The target is a DUF2507 domain-containing protein from Weissella. Its binding site spans helices, strands and loops, and mixes acidic and amide side chains with aromatic and aliphatic ones. The binder is an antibody Fv.

Target sequence: MTESTVNQNFDIFSLVLLRDHLLPELLQDDQSEITYWAGKSIANEFQLTGANEIQNFFMSAGFGYLSNTSQKSFEQKWLLNGPVVDERLLKHPDASFAFEAGFLAQEIQQLTNCGAEAQWEAGKNSVTITVITEESIEMPD

Starting design: VH: QVQLVQSGAEVKKPGSSVKVSCKASGGDFTNYALHWVRQAPGQGLEWIGRIRFNDDDTNYNQKFKGRATITADKSTSTAYMELSSLRSEDTAVYYCARLGIPGPVSRDYWGQGTLVTVSS VL: QIQLTQSPSSLSASVGDRVTITCSASSSIEPVYWYQQKPGKAPKAWIYYTSNLASGVPSRFSGSGSGTDYTLTISSLQPEDFATYYCQQSEDGLLTFGGGTKVEIK

Predicted starting complex, target first:
Amino acid sequence: MTESTVNQNFDIFSLVLLRDHLLPELLQDDQSEITYWAGKSIANEFQLTGANEIQNFFMSAGFGYLSNTSQKSFEQKWLLNGPVVDERLLKHPDASFAFEAGFLAQEIQQLTNCGAEAQWEAGKNSVTITVITEESIEMPD
Amino acid sequence: QVQLVQSGAEVKKPGSSVKVSCKASGGDFTNYALHWVRQAPGQGLEWIGRIRFNDDDTNYNQKFKGRATITADKSTSTAYMELSSLRSEDTAVYYCARLGIPGPVSRDYWGQGTLVTVSS
Amino acid sequence: QIQLTQSPSSLSASVGDRVTITCSASSSIEPVYWYQQKPGKAPKAWIYYTSNLASGVPSRFSGSGSGTDYTLTISSLQPEDFATYYCQQSEDGLLTFGGGTKVEIK
């Protein structure tokens, strides 16, 4: 076991402990609503300039691997997957991804200057985040 | 707590103008459109126009182009709708609103309404 | 500008009845939103994006449609459902409301 391997295991464990044990304990029935707003609020602190920077941020922040799977006039669908998502859903099938949804919605809102909100739905090994905008938009790269 | 608070009722004479204000508080309205919608007594909803606080971008119902002017002051989070050349048919309750879109916490928000009465 | 025609303009129905309100557009649109308004109050969103119920809306309400034809359905009318219902669309950033459908108790 190398130092690098041990650190990676601790990072995922720490994330699951904070996101899927501590936050539900503190917030209980209000978790999804509060963390959604927190995601939108925190996204204001990060001026990401396009879809690629958002995807890189998701990977670096430990949210998971983000990809855009469809774009319509008022609706985008984004797939979130990878080892962090796998572990969270394995350990906690009821894990909340409202924080990630709120963060993504706010970044799209900032980039497009158009009100945006998101919903999310967990699958077996992935999460679909659906972003709806108030008016038609095009994502910058 | 998101709120939209409008200015008070007004009584106006035909041919004059009215300016209704709408102050947004308790949330971030920067990138959202703020809409103006009116409703004459016993009638349906009629969209006047909308503005975005961030860039002052406006769209108007063709019926009101030339008479309606929608403006905003981002620093005070306040929008304004001015309607000129008033007629008795302009008697209505005027609402400001942020219309909702789907999301876990998304809601529409409506001001309390401003009654504008146009009579001689 | 797109025209929305609601039908009927008013209706009377008994508690327990199934009620269907239609909204027809002059050209293809998507999505449509529905609002409920009670007398003396501001409207409030009832159905988002064609079929998504707003928070607190009972499951007896449903929305559907595509293209030019959309519906709001109440499966079993209740006393609190007496209101006027409006459809709305926003293609090209230009917003249109339907004329409204007033639902009254018989």

All structures and outcomes here are computed, not measured. Numbering runs sequentially along each chain. Binder residues are marked heavy or light, and unmarked residues belong to the target. Each step mutates the baseline, the best design so far.

## Step 1: Heavy 52 and 101

Heavy Arg52His and heavy Ile101Thr are made together. The arginine forms a salt bridge with Glu135 and hydrogen-bonds to the Asn113 backbone, while the isoleucine lies against Ala116, Glu117, Ile132, Thr133 and Glu134. Computed binding goes down sharply, and no reliable complex emerges. Losing either positive charge or nonpolar bulk could be responsible.

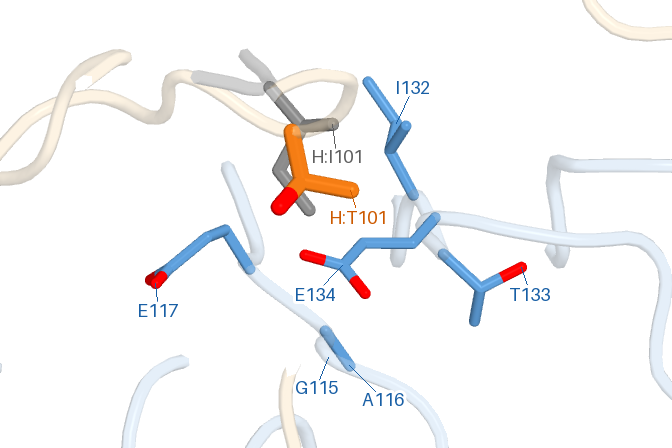
Heavy Ile101Thr, with the old side chain in gray, the new in orange, and target residues including Ala116 and Ile132 in blue. Here and below, any dashes link polar atoms that lie close in one sampled model; the description keeps to bonds found in a majority of the models.

## Step 2: Heavy 32 and 103

Heavy Tyr32Phe is paired with heavy Gly103Tyr. The original tyrosine rests on Gln109 and Gly115 and hydrogen-bonds to Gln109, Glu117 and the Ala116 backbone; the glycine grazes Glu117, Ala118 and Gln119. Predicted affinity is much lower, and the binder's placement becomes uncertain. The missing hydroxyl, crowding in CDR-H3, or both may explain this.

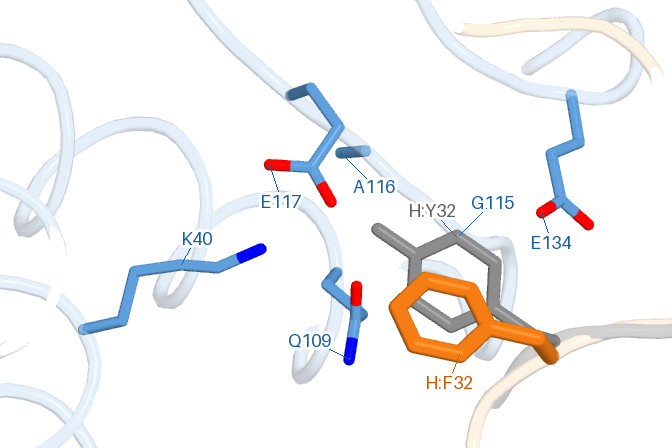
Heavy Tyr32Phe with target Gln109, Ala116 and Glu117.

## Step 3: Heavy 28 and light 49

Heavy Asp28Thr changes a residue with no lasting target contact, and light Tyr49His replaces a ring touching Phe74 and Ile132. Predicted binding is reduced. The threonine also makes no stable contact, while the histidine keeps only Ile132. Heavy Arg52 and heavy Asn54 lose contacts with Asn113. The smaller ring is a plausible cause, though the mutations are not separated.

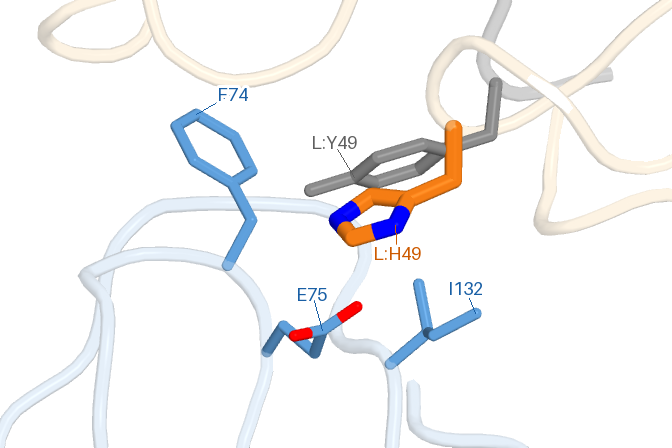
Light Tyr49His with target Phe74, Glu75 and Ile132.

## Step 4: Heavy 50 and 101

Heavy Arg50Tyr replaces another salt-bridge partner of Glu135, and heavy Ile101Lys replaces the side chain against Ala116 and Ile132. The variant is predicted to bind far more weakly, with no dependable structure. Lost charge pairing and the cost of burying lysine could each contribute.

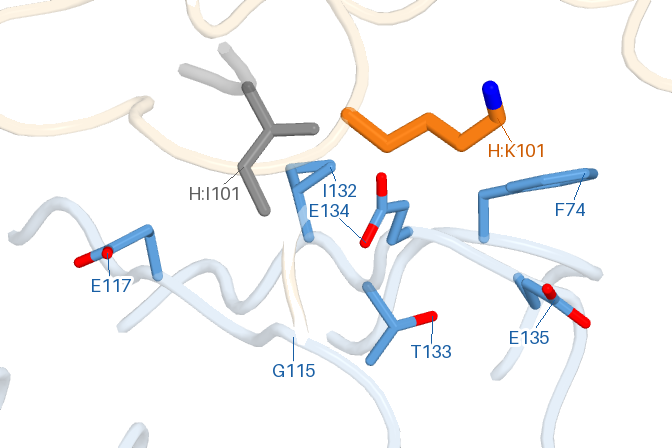
Heavy Ile101Lys with target Glu117, Ile132 and Glu134.

## Step 5: Heavy 99 and light 49

Heavy Leu99Phe enlarges a residue that just brushes Glu134, while light Tyr49Lys exchanges the ring on Phe74 and Ile132 for a flexible cation. Computed binding falls steeply. The complex is too uncertain to interpret, so crowding by phenylalanine and lost aromatic packing remain conjectures.

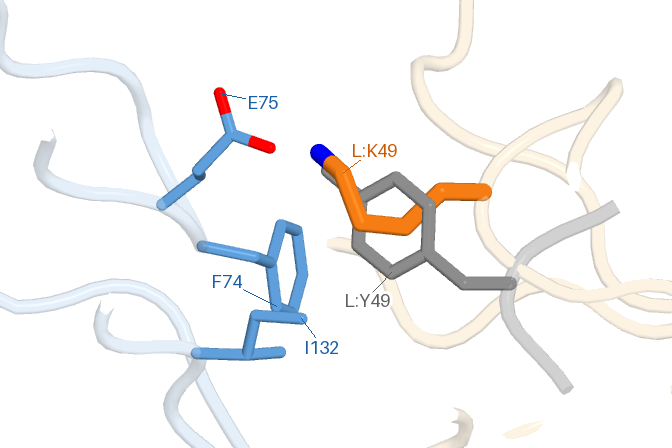
Light Tyr49Lys with target Phe74, Glu75 and Ile132.

## Step 6: Heavy 50

Heavy Arg50Tyr is now made alone, at the salt bridge to Glu135. Predicted binding is greatly reduced, and no trustworthy arrangement appears. This mutation suffices for a large loss, probably because neutral tyrosine cannot balance the carboxylate. The effect of heavy Ile101Lys in step 4 therefore remains unknown.

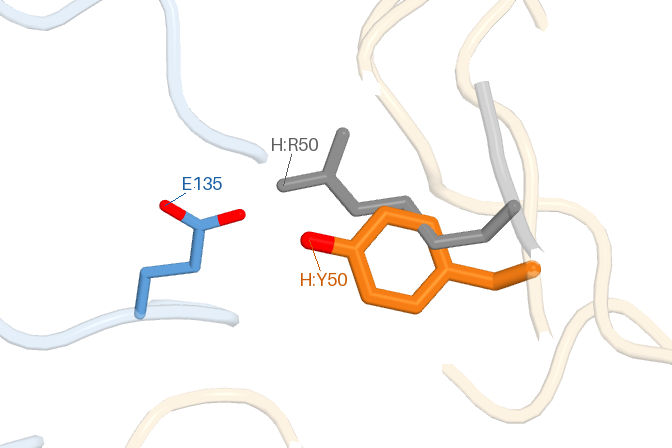
Heavy Arg50Tyr with target Glu135.

## Step 7: Heavy 54

Heavy Asn54His replaces an amide that touches and hydrogen-bonds to Asn113. Predicted affinity is far lower. Histidine still touches Asn113 but forms no hydrogen bond. Heavy Asn31 also loses its bonds to Gln109 and Asn113, and heavy Arg52 its bond to the Asn113 backbone, suggesting that the ring disturbs a shared polar network.

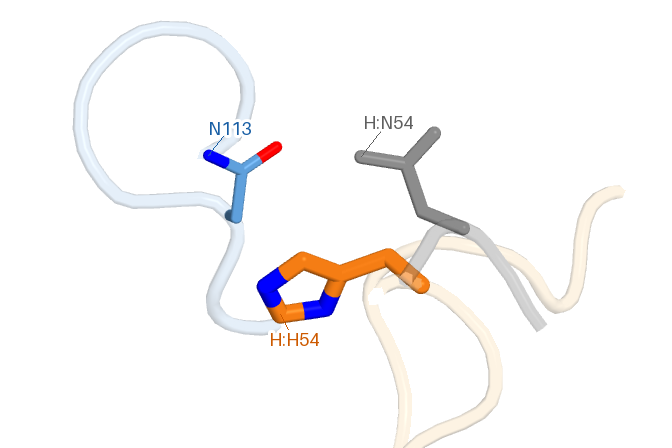
Heavy Asn54His with target Asn113.

## Step 8: Heavy 52

Heavy Arg52Thr shortens the side chain linking Glu135 and the Asn113 backbone. Computed binding goes down heavily, leaving the binding mode unresolved. Like histidine in step 1, threonine probably lacks the reach and charge to serve these partners.

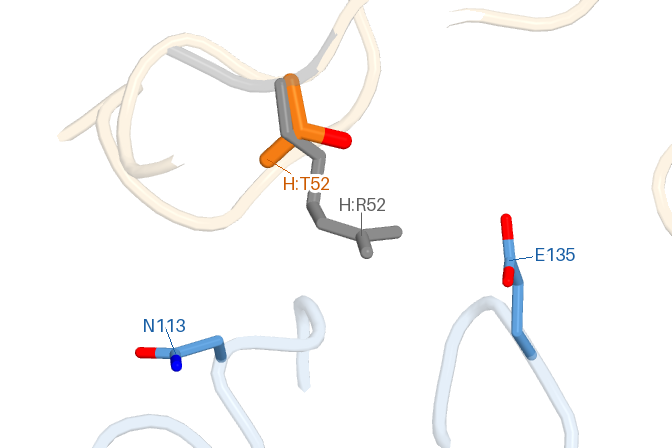
Heavy Arg52Thr with target Asn113 and Glu135.

## Step 9: Heavy 32

Heavy Tyr32Leu puts an aliphatic group where tyrosine meets Gln109, Gly115, Ala116 and Glu117. The design is predicted to bind much more weakly. Its contacts cannot be assigned reliably, but leucine, like phenylalanine in step 2, has no hydroxyl, which points to a role for tyrosine's hydrogen bonds.

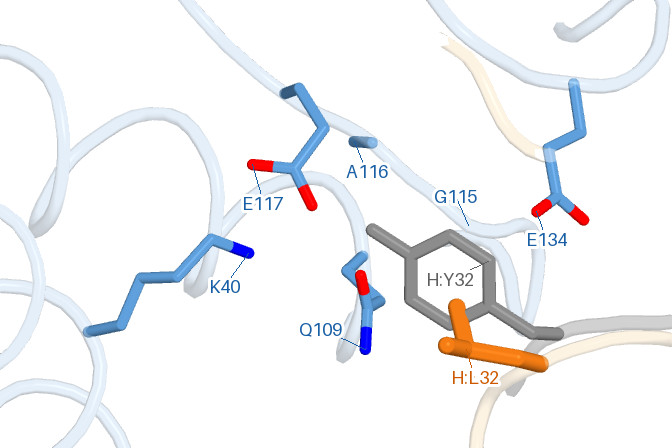
Heavy Tyr32Leu with target Gln109, Gly115 and Glu117.

## Step 10: Heavy 33 and 106

Heavy Ala33Val accompanies heavy Ser106Asp. The alanine's backbone hydrogen-bonds to Glu134, and the serine skims Glu117. Predicted binding is strongly reduced. Valine presses against Cys114, Glu134 and Glu135, while aspartate finds no steady partner. Heavy Asn31 loses its hold on Asn113, and heavy Tyr32 its bond to Glu117. Added bulk may shift CDR-H1, or Glu117 may repel the aspartate.

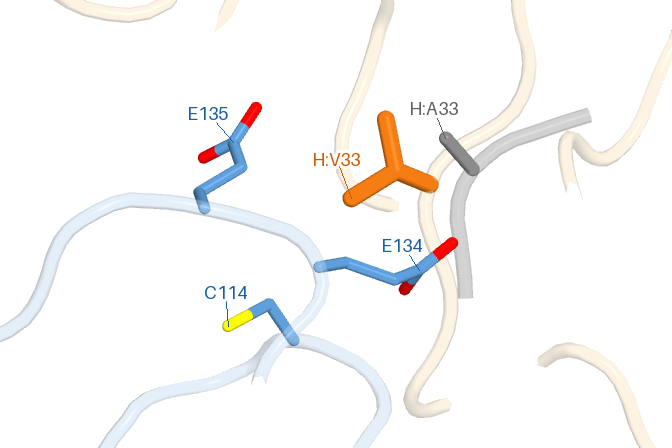
Heavy Ala33Val with target Cys114, Glu134 and Glu135.

## Step 11: Heavy 31 and 106

The baseline, still the starting design, receives heavy Asn31Gln and heavy Ser106Thr. The asparagine hydrogen-bonds to Gln109 and Asn113, touches Cys114 and pairs backbones with Gly115; the serine scarcely reaches Glu117. Computed binding goes up, and both mutations enter the baseline.

Glutamine hydrogen-bonds to Gln106 and, through its backbone, to Gln109. Threonine remains marginal to Glu117, and heavy Asp55 loses its bond to Asn113. These contacts do not clearly explain the gain.

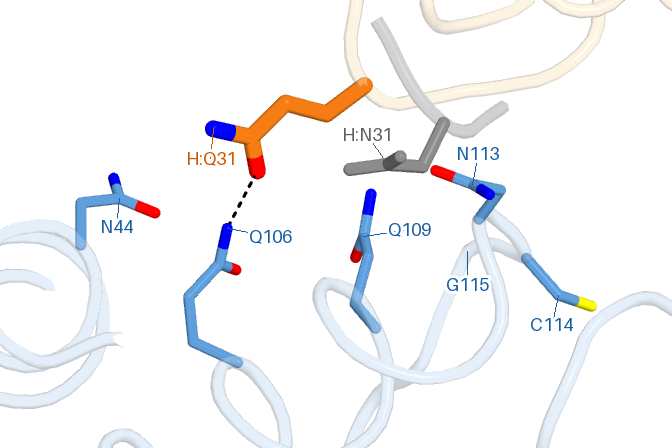
Heavy Asn31Gln with target Gln106, Gln109 and Asn113.

## Step 12: Heavy 52 and 105

Heavy Arg52Lys is combined with heavy Val105Tyr. The arginine engages Asn113 and Glu135, and the valine rests on Glu33. The pair is predicted to bind more tightly and is carried forward.

Lysine preserves the salt bridge and the bond to the Asn113 backbone, consistent with a need for a long cation. Tyrosine spreads across Ser32, Glu33 and Tyr36 and hydrogen-bonds to Trp120. Elsewhere, heavy Gln31 shifts its backbone bond from Gln109 to Gly115 and heavy Asp55 regains Asn113, while heavy Pro102 and heavy Pro104 lose packing on Ile132 and Tyr36, respectively. The tyrosine's broader contact may supply the gain, but neither mutation is tested alone.

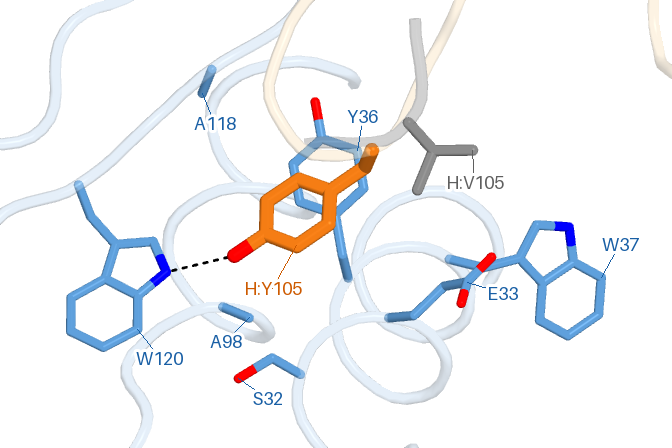
Heavy Val105Tyr with target Ser32, Glu33, Tyr36 and Trp120.

## Step 13: Heavy 106

Heavy Thr106His changes a residue that now sits against Glu117. Predicted affinity is lower. Histidine adds contact with Trp37 and a hydrogen bond to Glu117, but light Glu30 loses a salt bridge to Lys72. The local contacts do not account for the decline: an extra hydrogen bond need not improve the whole interface.

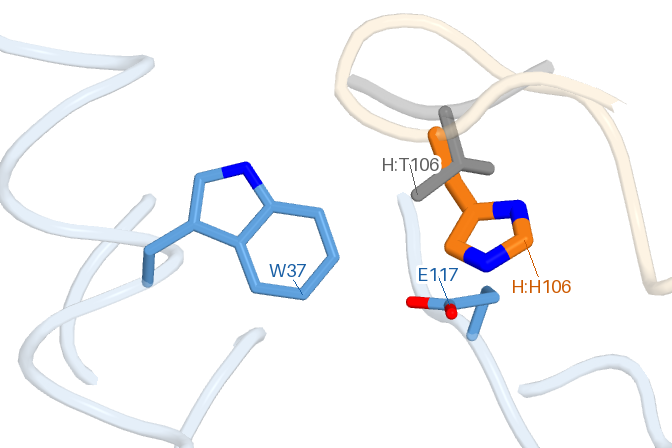
Heavy Thr106His with target Trp37 and Glu117.

## Step 14: Heavy 105 and light 49

Heavy Tyr105Met replaces the ring contacting Ser32, Glu33, Tyr36 and Trp120, and light Tyr49His the ring on Phe74, Glu75 and Ile132. Computed binding drops markedly. Methionine touches Glu33, Tyr36 and Trp37 but lacks the Trp120 bond. Histidine keeps Ile132 and bonds to Glu75, yet again loses Phe74. Light Glu30 loses its salt bridge, and light Tyr48 its packing on Ile132. Either tyrosine may be needed for its broad aromatic face.

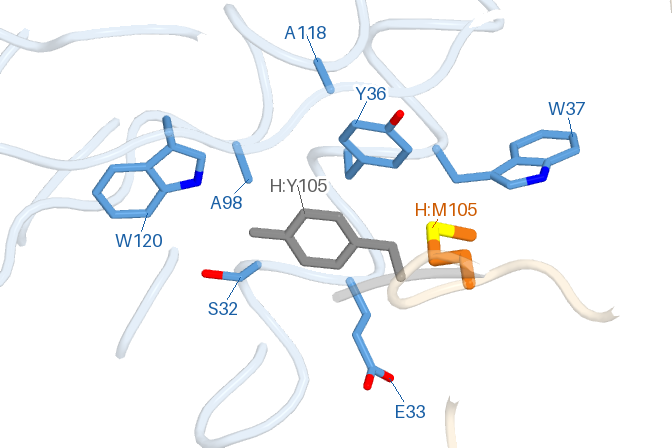
Heavy Tyr105Met with target Glu33, Tyr36, Trp37 and Trp120.

## Step 15: Heavy 100 and light 90

Heavy Gly100Glu comes with light Ser90Asn. The glycine's backbone hydrogen-bonds to Glu134, and the serine lightly contacts Phe74 and Glu134. Predicted binding is severely reduced. Asparagine meets Phe74 and bonds to the Glu134 backbone, but the new glutamate lies near Glu117, and heavy Ile101 loses Ala116 and Glu117. Repulsion between the carboxylates is the likeliest cause, although the asparagine may contribute.

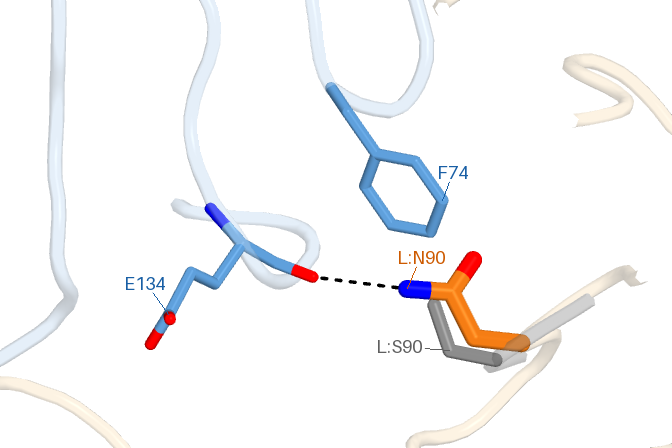
Light Ser90Asn with target Phe74 and Glu134.

## Step 16: Light 31

Light Pro31Asn replaces a proline lying against Phe74. Predicted affinity is higher, and the mutation is kept. Asparagine only grazes Phe74, but neighboring light Glu30 trades its Lys72 salt bridge for packing against Lys72 and Ser73 and a hydrogen bond to the Ser73 backbone. Removing proline's constraint may let CDR-L1 settle against this target loop.

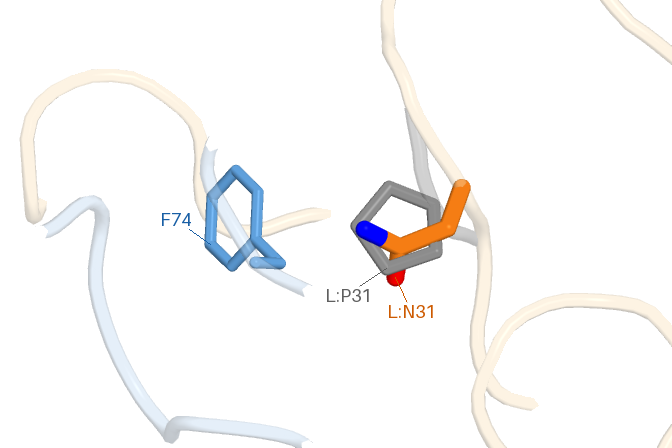
Light Pro31Asn with target Phe74.

## The resulting design

The best design carries heavy Asn31Gln, heavy Arg52Lys, heavy Val105Tyr, heavy Ser106Thr and light Pro31Asn. It is predicted to bind far more tightly than the start, with a confidently modeled interface.

Final sequence: VH: QVQLVQSGAEVKKPGSSVKVSCKASGGDFTQYALHWVRQAPGQGLEWIGRIKFNDDDTNYNQKFKGRATITADKSTSTAYMELSSLRSEDTAVYYCARLGIPGPYTRDYWGQGTLVTVSS VL: QIQLTQSPSSLSASVGDRVTITCSASSSIENVYWYQQKPGKAPKAWIYYTSNLASGVPSRFSGSGSGTDYTLTISSLQPEDFATYYCQQSEDGLLTFGGGTKVEIK

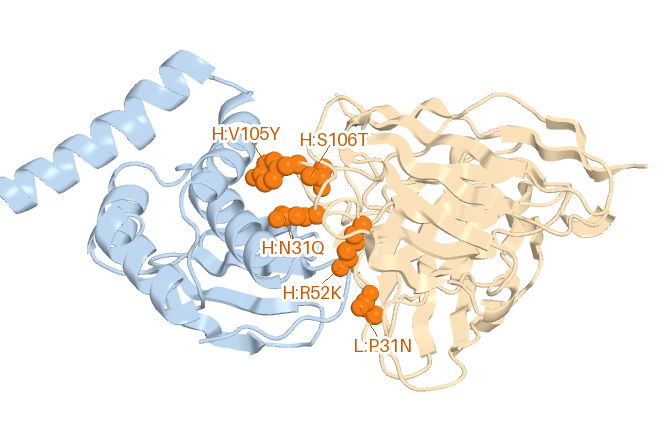
The final complex, with the target pale blue, the binder pale orange and the mutated side chains as orange spheres.

## What the target wants

The predictions favor long, positive side chains facing Glu135: arginine at heavy 50, and lysine or arginine at heavy 52. Around Gln109, Asn113 and Glu117, they favor hydrogen bonding from heavy Gln31, heavy Tyr32, heavy Asn54 and heavy Asp55. Small residues appear to suit heavy 33 and heavy 100, whose backbones bond to Glu134, and compact threonine fits heavy 106.

The favored packing comes from heavy Ile101 against Ala116 and Ile132, heavy Tyr105 beside Tyr36 and Trp120, and light Tyr49 on Phe74 and Ile132. Asparagine is preferred to proline at light 31, apparently because it helps light Glu30 engage the loop around Ser73.

The clearest predicted penalties follow removing a cation from Glu135, replacing heavy Tyr32 with leucine, or placing histidine at heavy 54 or heavy 106. Paired mutations also argue, less directly, against adding acids near Glu117 and against giving up the packing of heavy Ile101, heavy Tyr105 or light Tyr49.